# An antibody against the helix and strand of an RCK domain

An isoleucine on a short helix stands out at this site, with several antibody side chains gathered around it. The target is an RCK N-terminal domain-containing protein from Actinomycetes, and the binder is an antibody Fv that covers this helix, the following turn and an arginine-bearing strand. All structures and effects on binding are computed, and none has been tested experimentally.

Target: MSGLTVVVGYGNAALDVLRHLPLCDDVVVLDQDPIALTGAIANGARVVRGDGRDLCELRHAGVQFAGKVVVAVPDDQDGMQITLAARSLNRSAVVVAAVREPANQDLFARLGADEVFVHRCAKEQLP

Starting Fv: VH: EVQLVESGGGLVQPGGSLRLSCAASGFTFSDSDMHWVRQAPGKGLEWVASILIALGIISYADSVKGRFTISADTSKNTAYLQMNSLRAEDTAVYYCARVQEYEDRDGFLTLAILYWGQGTLVTVSS VL: DIQMTQSPSSLSASVGDRVTITCRASQSVYDYLAWYQQKPGKAPKLLIYSATKLQSGVPSRFSGSRSGTDFTLTISSLQPEDFATYYCQQMKGKPTFGQGTKVEIK

Numbering is sequential along each chain. The isoleucine is target Ile35, and each variant is made from, and compared with, the best design so far.

## The turn and the helix face

Light-chain K92E reverses the charge of a lysine lying against target Gly44, in the turn. Introduced into the binder, it gives a much lower predicted affinity. No reliable pose emerges, so we can only infer that this spot prefers lysine's long chain or positive charge.

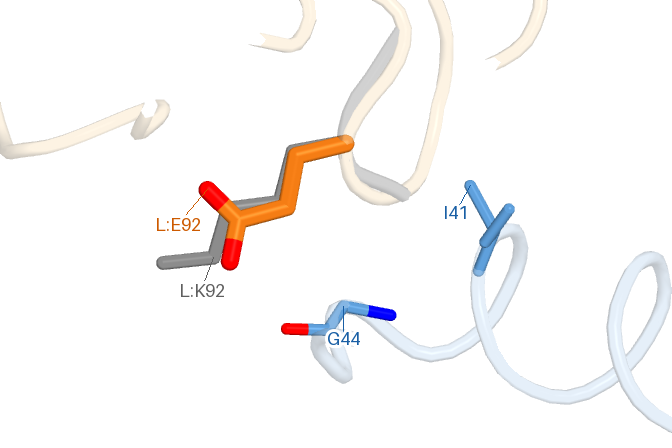
Light-chain K92E, laid onto the earlier design's pose near target Ile41 and Gly44, with the old side chain gray, the new one orange and target residues blue. Here and below, any dashes link polar atoms that lie close in one sampled model; the discussion ignores those that don't recur across predictions.

Heavy-chain D33E lengthens an aspartate that rests on target Thr38. The variant's modelled grip is far looser, and its placement is uncertain. The extra methylene may push a carboxylate into surroundings that cannot compensate for its charge.

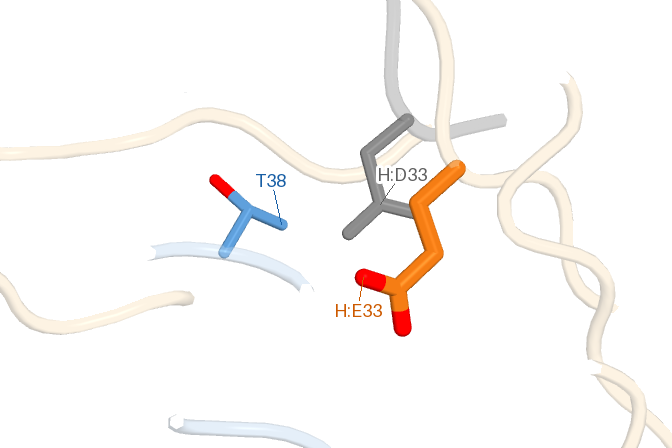
Heavy-chain D33E beside target Thr38.

Heavy-chain L55F puts a ring in place of a leucine touching target Ile35. It leaves the predicted hold much looser, with no convincing arrangement of the complex. Both residues are hydrophobic, so shape is the likelier problem.

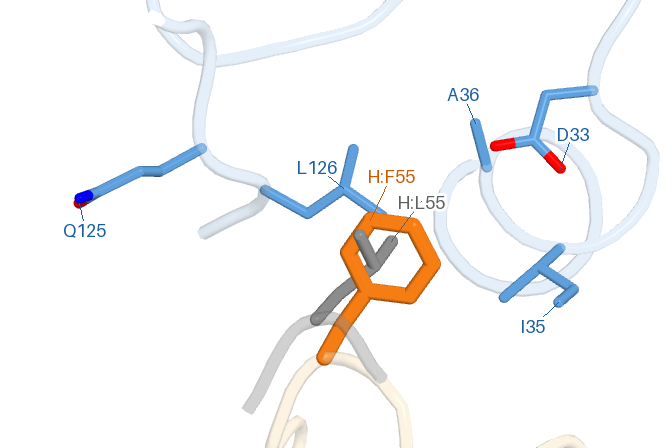
Heavy-chain L55F with target Asp33, Ile35, Ala36, Gln125 and Leu126.

Heavy-chain L55Y swaps that same leucine on target Ile35 for tyrosine. Computed affinity falls sharply, and again the pose is unresolved. The hydroxyl offers no rescue, suggesting that a rigid ring fits poorly here.

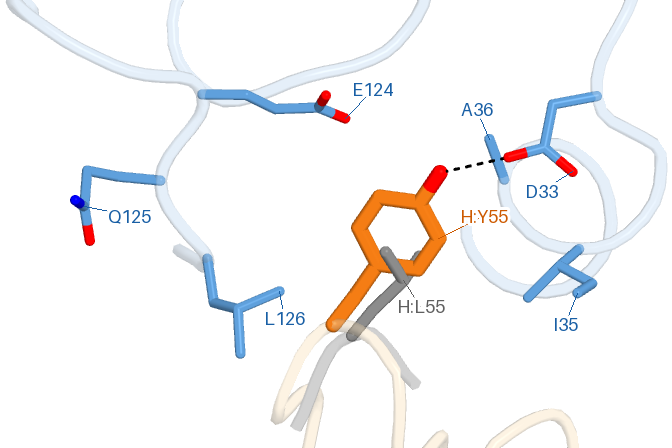
Heavy-chain L55Y with target Asp33, Ile35, Ala36 and Glu124 to Leu126.

## Along the strand

Light-chain Y30G removes the ring lying against target Arg46. This variant's predicted grip is far weaker, without a dependable binding mode. Aromatic rings make good partners for arginine, and glycine probably gives up that support while making the loop more flexible.

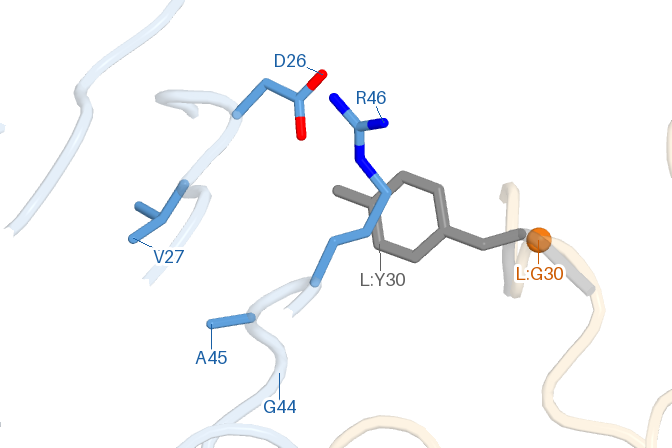
Light-chain Y30G with target Asp26, Val27, Gly44, Ala45 and Arg46.

Heavy-chain G107N adds a side chain where CDR-H3 forms a backbone hydrogen bond with target Arg49. It leaves the modelled hold tighter and is carried forward. The backbone bond survives, and Asn107 also packs against the arginine. Asparagine tolerates many conformations typical of glycine, so it plausibly adds contact without upsetting the loop.

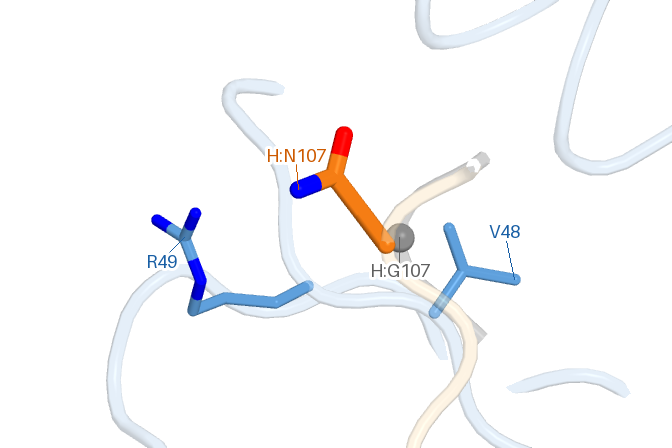
Heavy-chain G107N beside target Val48 and Arg49.

## Around Ile35

Heavy-chain L55R brings a positive charge to the leucine position over target Ile35. Predicted affinity is about the same, and the leucine stays. The arginine keeps the Ile35 contact and reaches target Ala36. Its flexible aliphatic stem can presumably stand in for leucine in a way the rings could not.

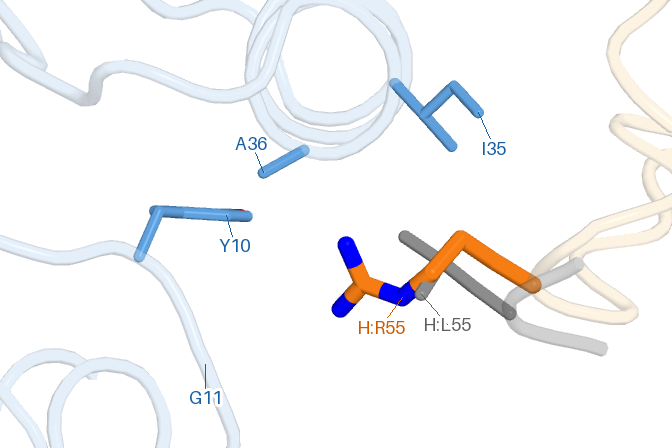
Heavy-chain L55R with target Tyr10, Gly11, Ile35 and Ala36.

Heavy-chain L52F enlarges a leucine that spans target Ile35 and Thr38. The variant's computed grip is looser. The ring keeps both partners and adds target Gly39, but heavy-chain Asp33 loses target Thr38 and heavy-chain Leu109 loses target Pro34. The added bulk seems to cost its neighbours their fit.

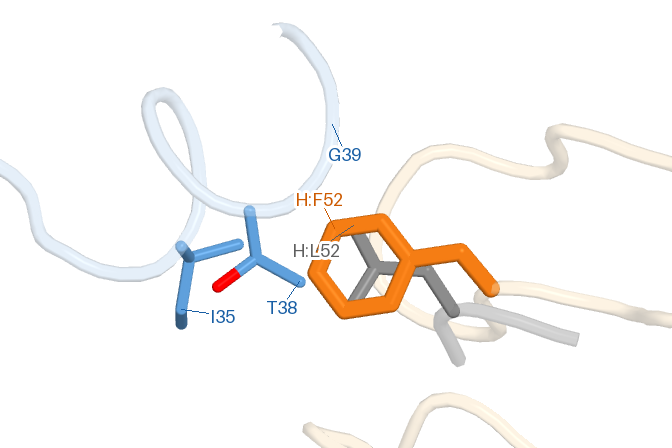
Heavy-chain L52F against target Ile35, Thr38 and Gly39.

Heavy-chain L52Y places tyrosine at the same spot over target Ile35 and Thr38. The predicted hold becomes much looser, and no pose can be trusted. A hydroxyl would plausibly aggravate the crowding suspected with phenylalanine.

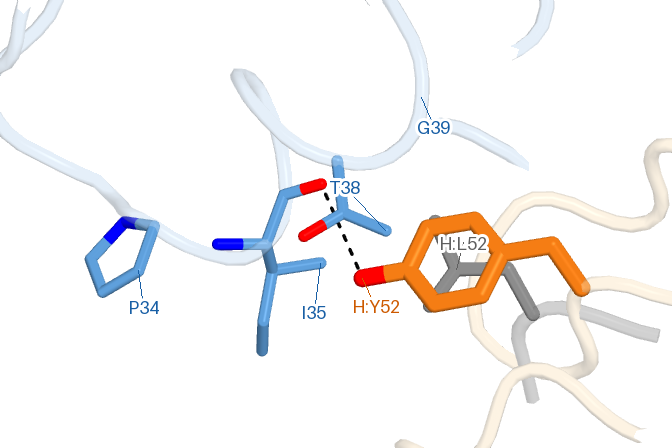
Heavy-chain L52Y with target Pro34, Ile35, Thr38 and Gly39.

## From Ile41 along the helix

Light-chain Y32L replaces a tyrosine that packs against target Ile41 and Arg46 and hydrogen-bonds to the backbone of target Ala45 and Val47. Modelled affinity drops steeply, and the complex has no well-defined geometry. Leucine lacks both the flat ring and the hydroxyl, and either loss could matter.

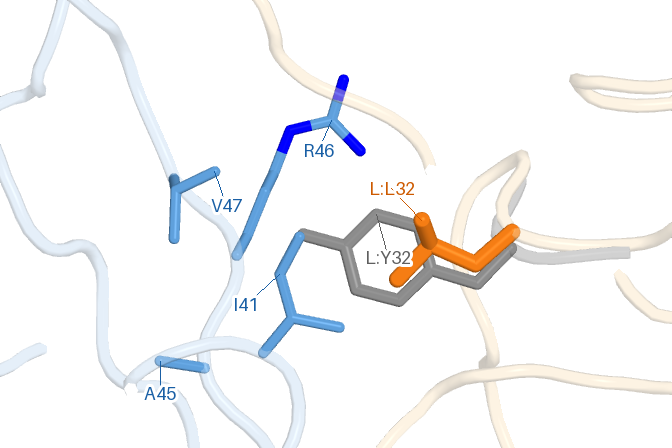
Light-chain Y32L with target Ile41, Ala45, Arg46 and Val47.

Heavy-chain T110M lengthens a threonine that only grazes target Ile41. The variant's predicted grip is far looser, with no credible pose. So marginal a contact does not explain the loss; the threonine may help shape CDR-H3.

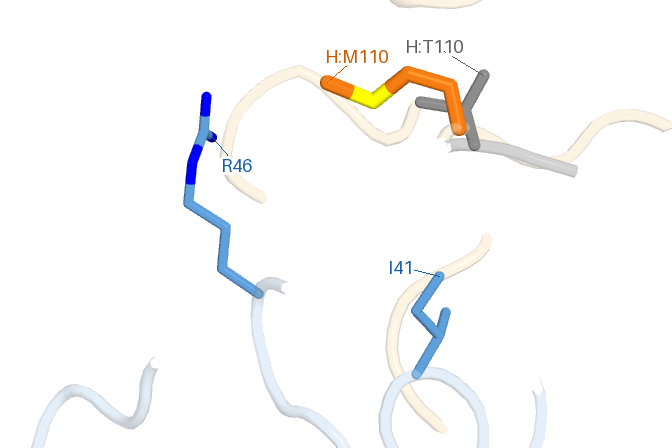
Heavy-chain T110M near target Ile41 and Arg46.

Heavy-chain D31Y exchanges an aspartate on target Ile35 for an aromatic residue. It leaves the computed hold looser. Tyr31 still touches Ile35, but heavy-chain Leu52 no longer does, so the ring appears to disturb existing packing around the isoleucine.

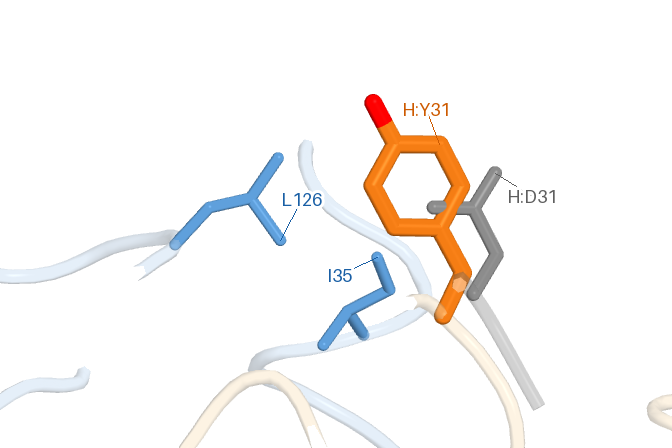
Heavy-chain D31Y with target Ile35 and Leu126.

Heavy-chain T110L returns to the threonine at the edge of target Ile41. Predicted affinity is reduced. Leu110 makes no lasting contact, and heavy-chain Leu52, Glu103 and Asp106 lose their packing on target Ile35, Arg49 and His60, respectively. Such scattered losses, together with the methionine result, suggest that the small, β-branched threonine helps position the loop.

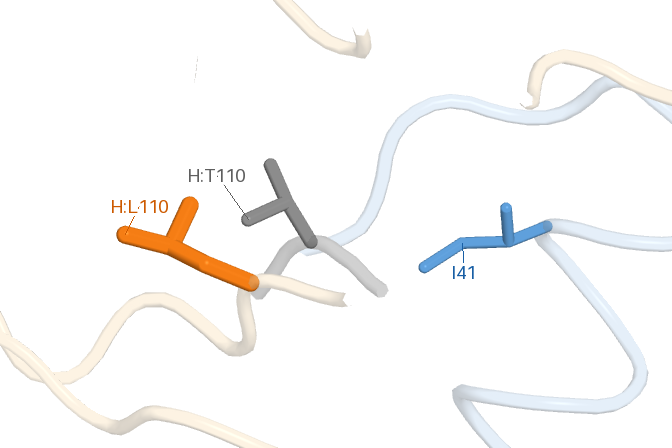
Heavy-chain T110L near target Ile41.

Light-chain G93V adds a branched side chain to a glycine whose backbone hydrogen-bonds to that of target Ile41. This variant's modelled grip is much weaker, and its position on the target is unclear. Valine may crowd the end of the helix or disfavor the backbone conformation that the bond needs.

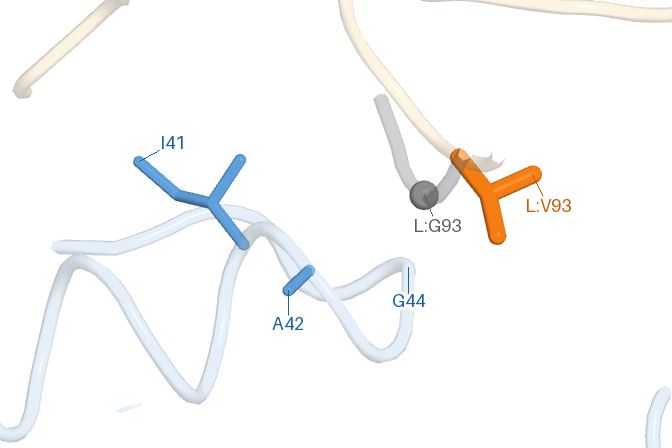
Light-chain G93V with target Ile41, Ala42 and Gly44.

## Around Thr38

Heavy-chain D33F substitutes a ring for the aspartate resting on target Thr38. It leaves the predicted hold tighter and joins G107N in the best design so far. Phe33 keeps Thr38 and extends to target Ala42, one helical turn along. Given the glutamate result, length alone is unlikely to help: the threonine and alanine methyl groups seem to favor a nonpolar partner.

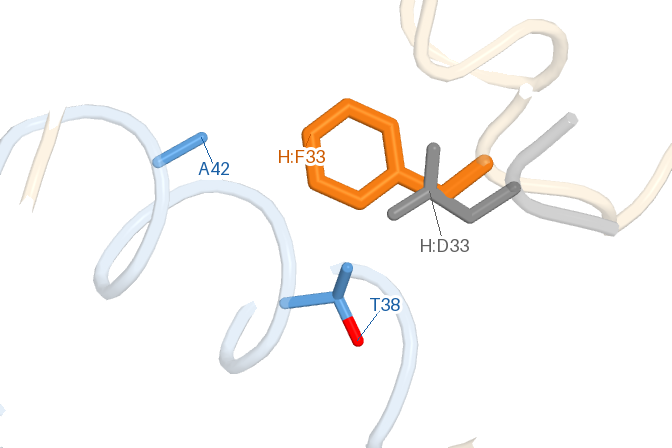
Heavy-chain D33F against target Thr38 and Ala42.

Heavy-chain E101Q neutralizes a glutamate that hydrogen-bonds to target Thr38. Computed affinity improves, and the replacement is kept. Gln101 retains that bond, packs on target Pro34 and hydrogen-bonds to its backbone. The likely reason is that an amide can donate to a carbonyl oxygen, which a charged carboxylate cannot.

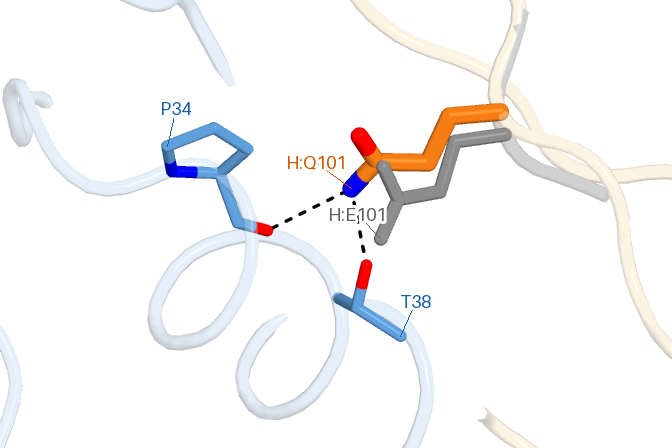
Heavy-chain E101Q with target Pro34 and Thr38.

## The complete interface

The best design overall carries heavy-chain D33F/E101Q/G107N. Its interface is modelled with confidence, and it is predicted to bind far better than the starting Fv.

Final Fv: VH: EVQLVESGGGLVQPGGSLRLSCAASGFTFSDSFMHWVRQAPGKGLEWVASILIALGIISYADSVKGRFTISADTSKNTAYLQMNSLRAEDTAVYYCARVQQYEDRDNFLTLAILYWGQGTLVTVSS VL: DIQMTQSPSSLSASVGDRVTITCRASQSVYDYLAWYQQKPGKAPKLLIYSATKLQSGVPSRFSGSRSGTDFTLTISSLQPEDFATYYCQQMKGKPTFGQGTKVEIK

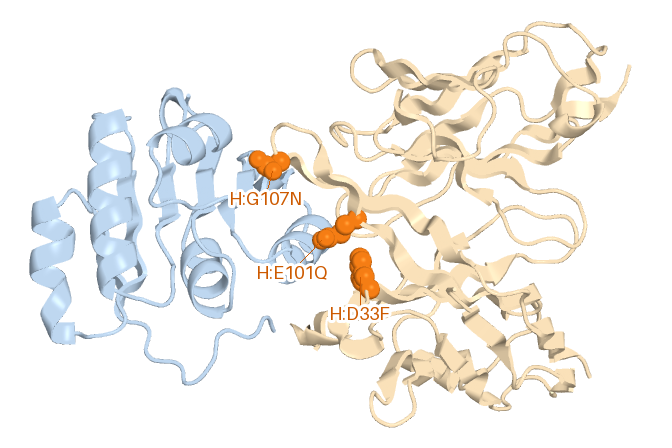
The final complex, with the target pale blue, the binder pale orange and side chains that differ from the start as orange spheres.

Along the helix, the predictions favor snug, largely uncharged packing. Target Thr38 and Ala42 suit phenylalanine at heavy-chain 33, while Pro34 and Thr38 suit an amide at heavy-chain 101. Target Ile35 is well served by heavy-chain Asp31, Leu52, Ala54 and Leu55, with arginine tolerated at 55. Heavy-chain Leu109 and Leu111 cover target Leu37, Thr38 and Ile41.

Along the strand, the models favor backbone pairing, with heavy-chain Asn107 bonded to target Arg49 and Leu109 to Val47. Heavy-chain Glu103 supplies a salt bridge to Arg49, and aromatic rings surround target Arg46: heavy-chain Phe108 and light-chain Tyr30 and Tyr32. At the turn, light-chain Lys92 and Gly93 are best retained.

The predictions argue against rings at heavy-chain 31, 52 and 55, glutamate at heavy-chain 33 or light-chain 92, larger hydrophobic residues at heavy-chain 110 or light-chain 93, and giving up either of those light-chain tyrosines.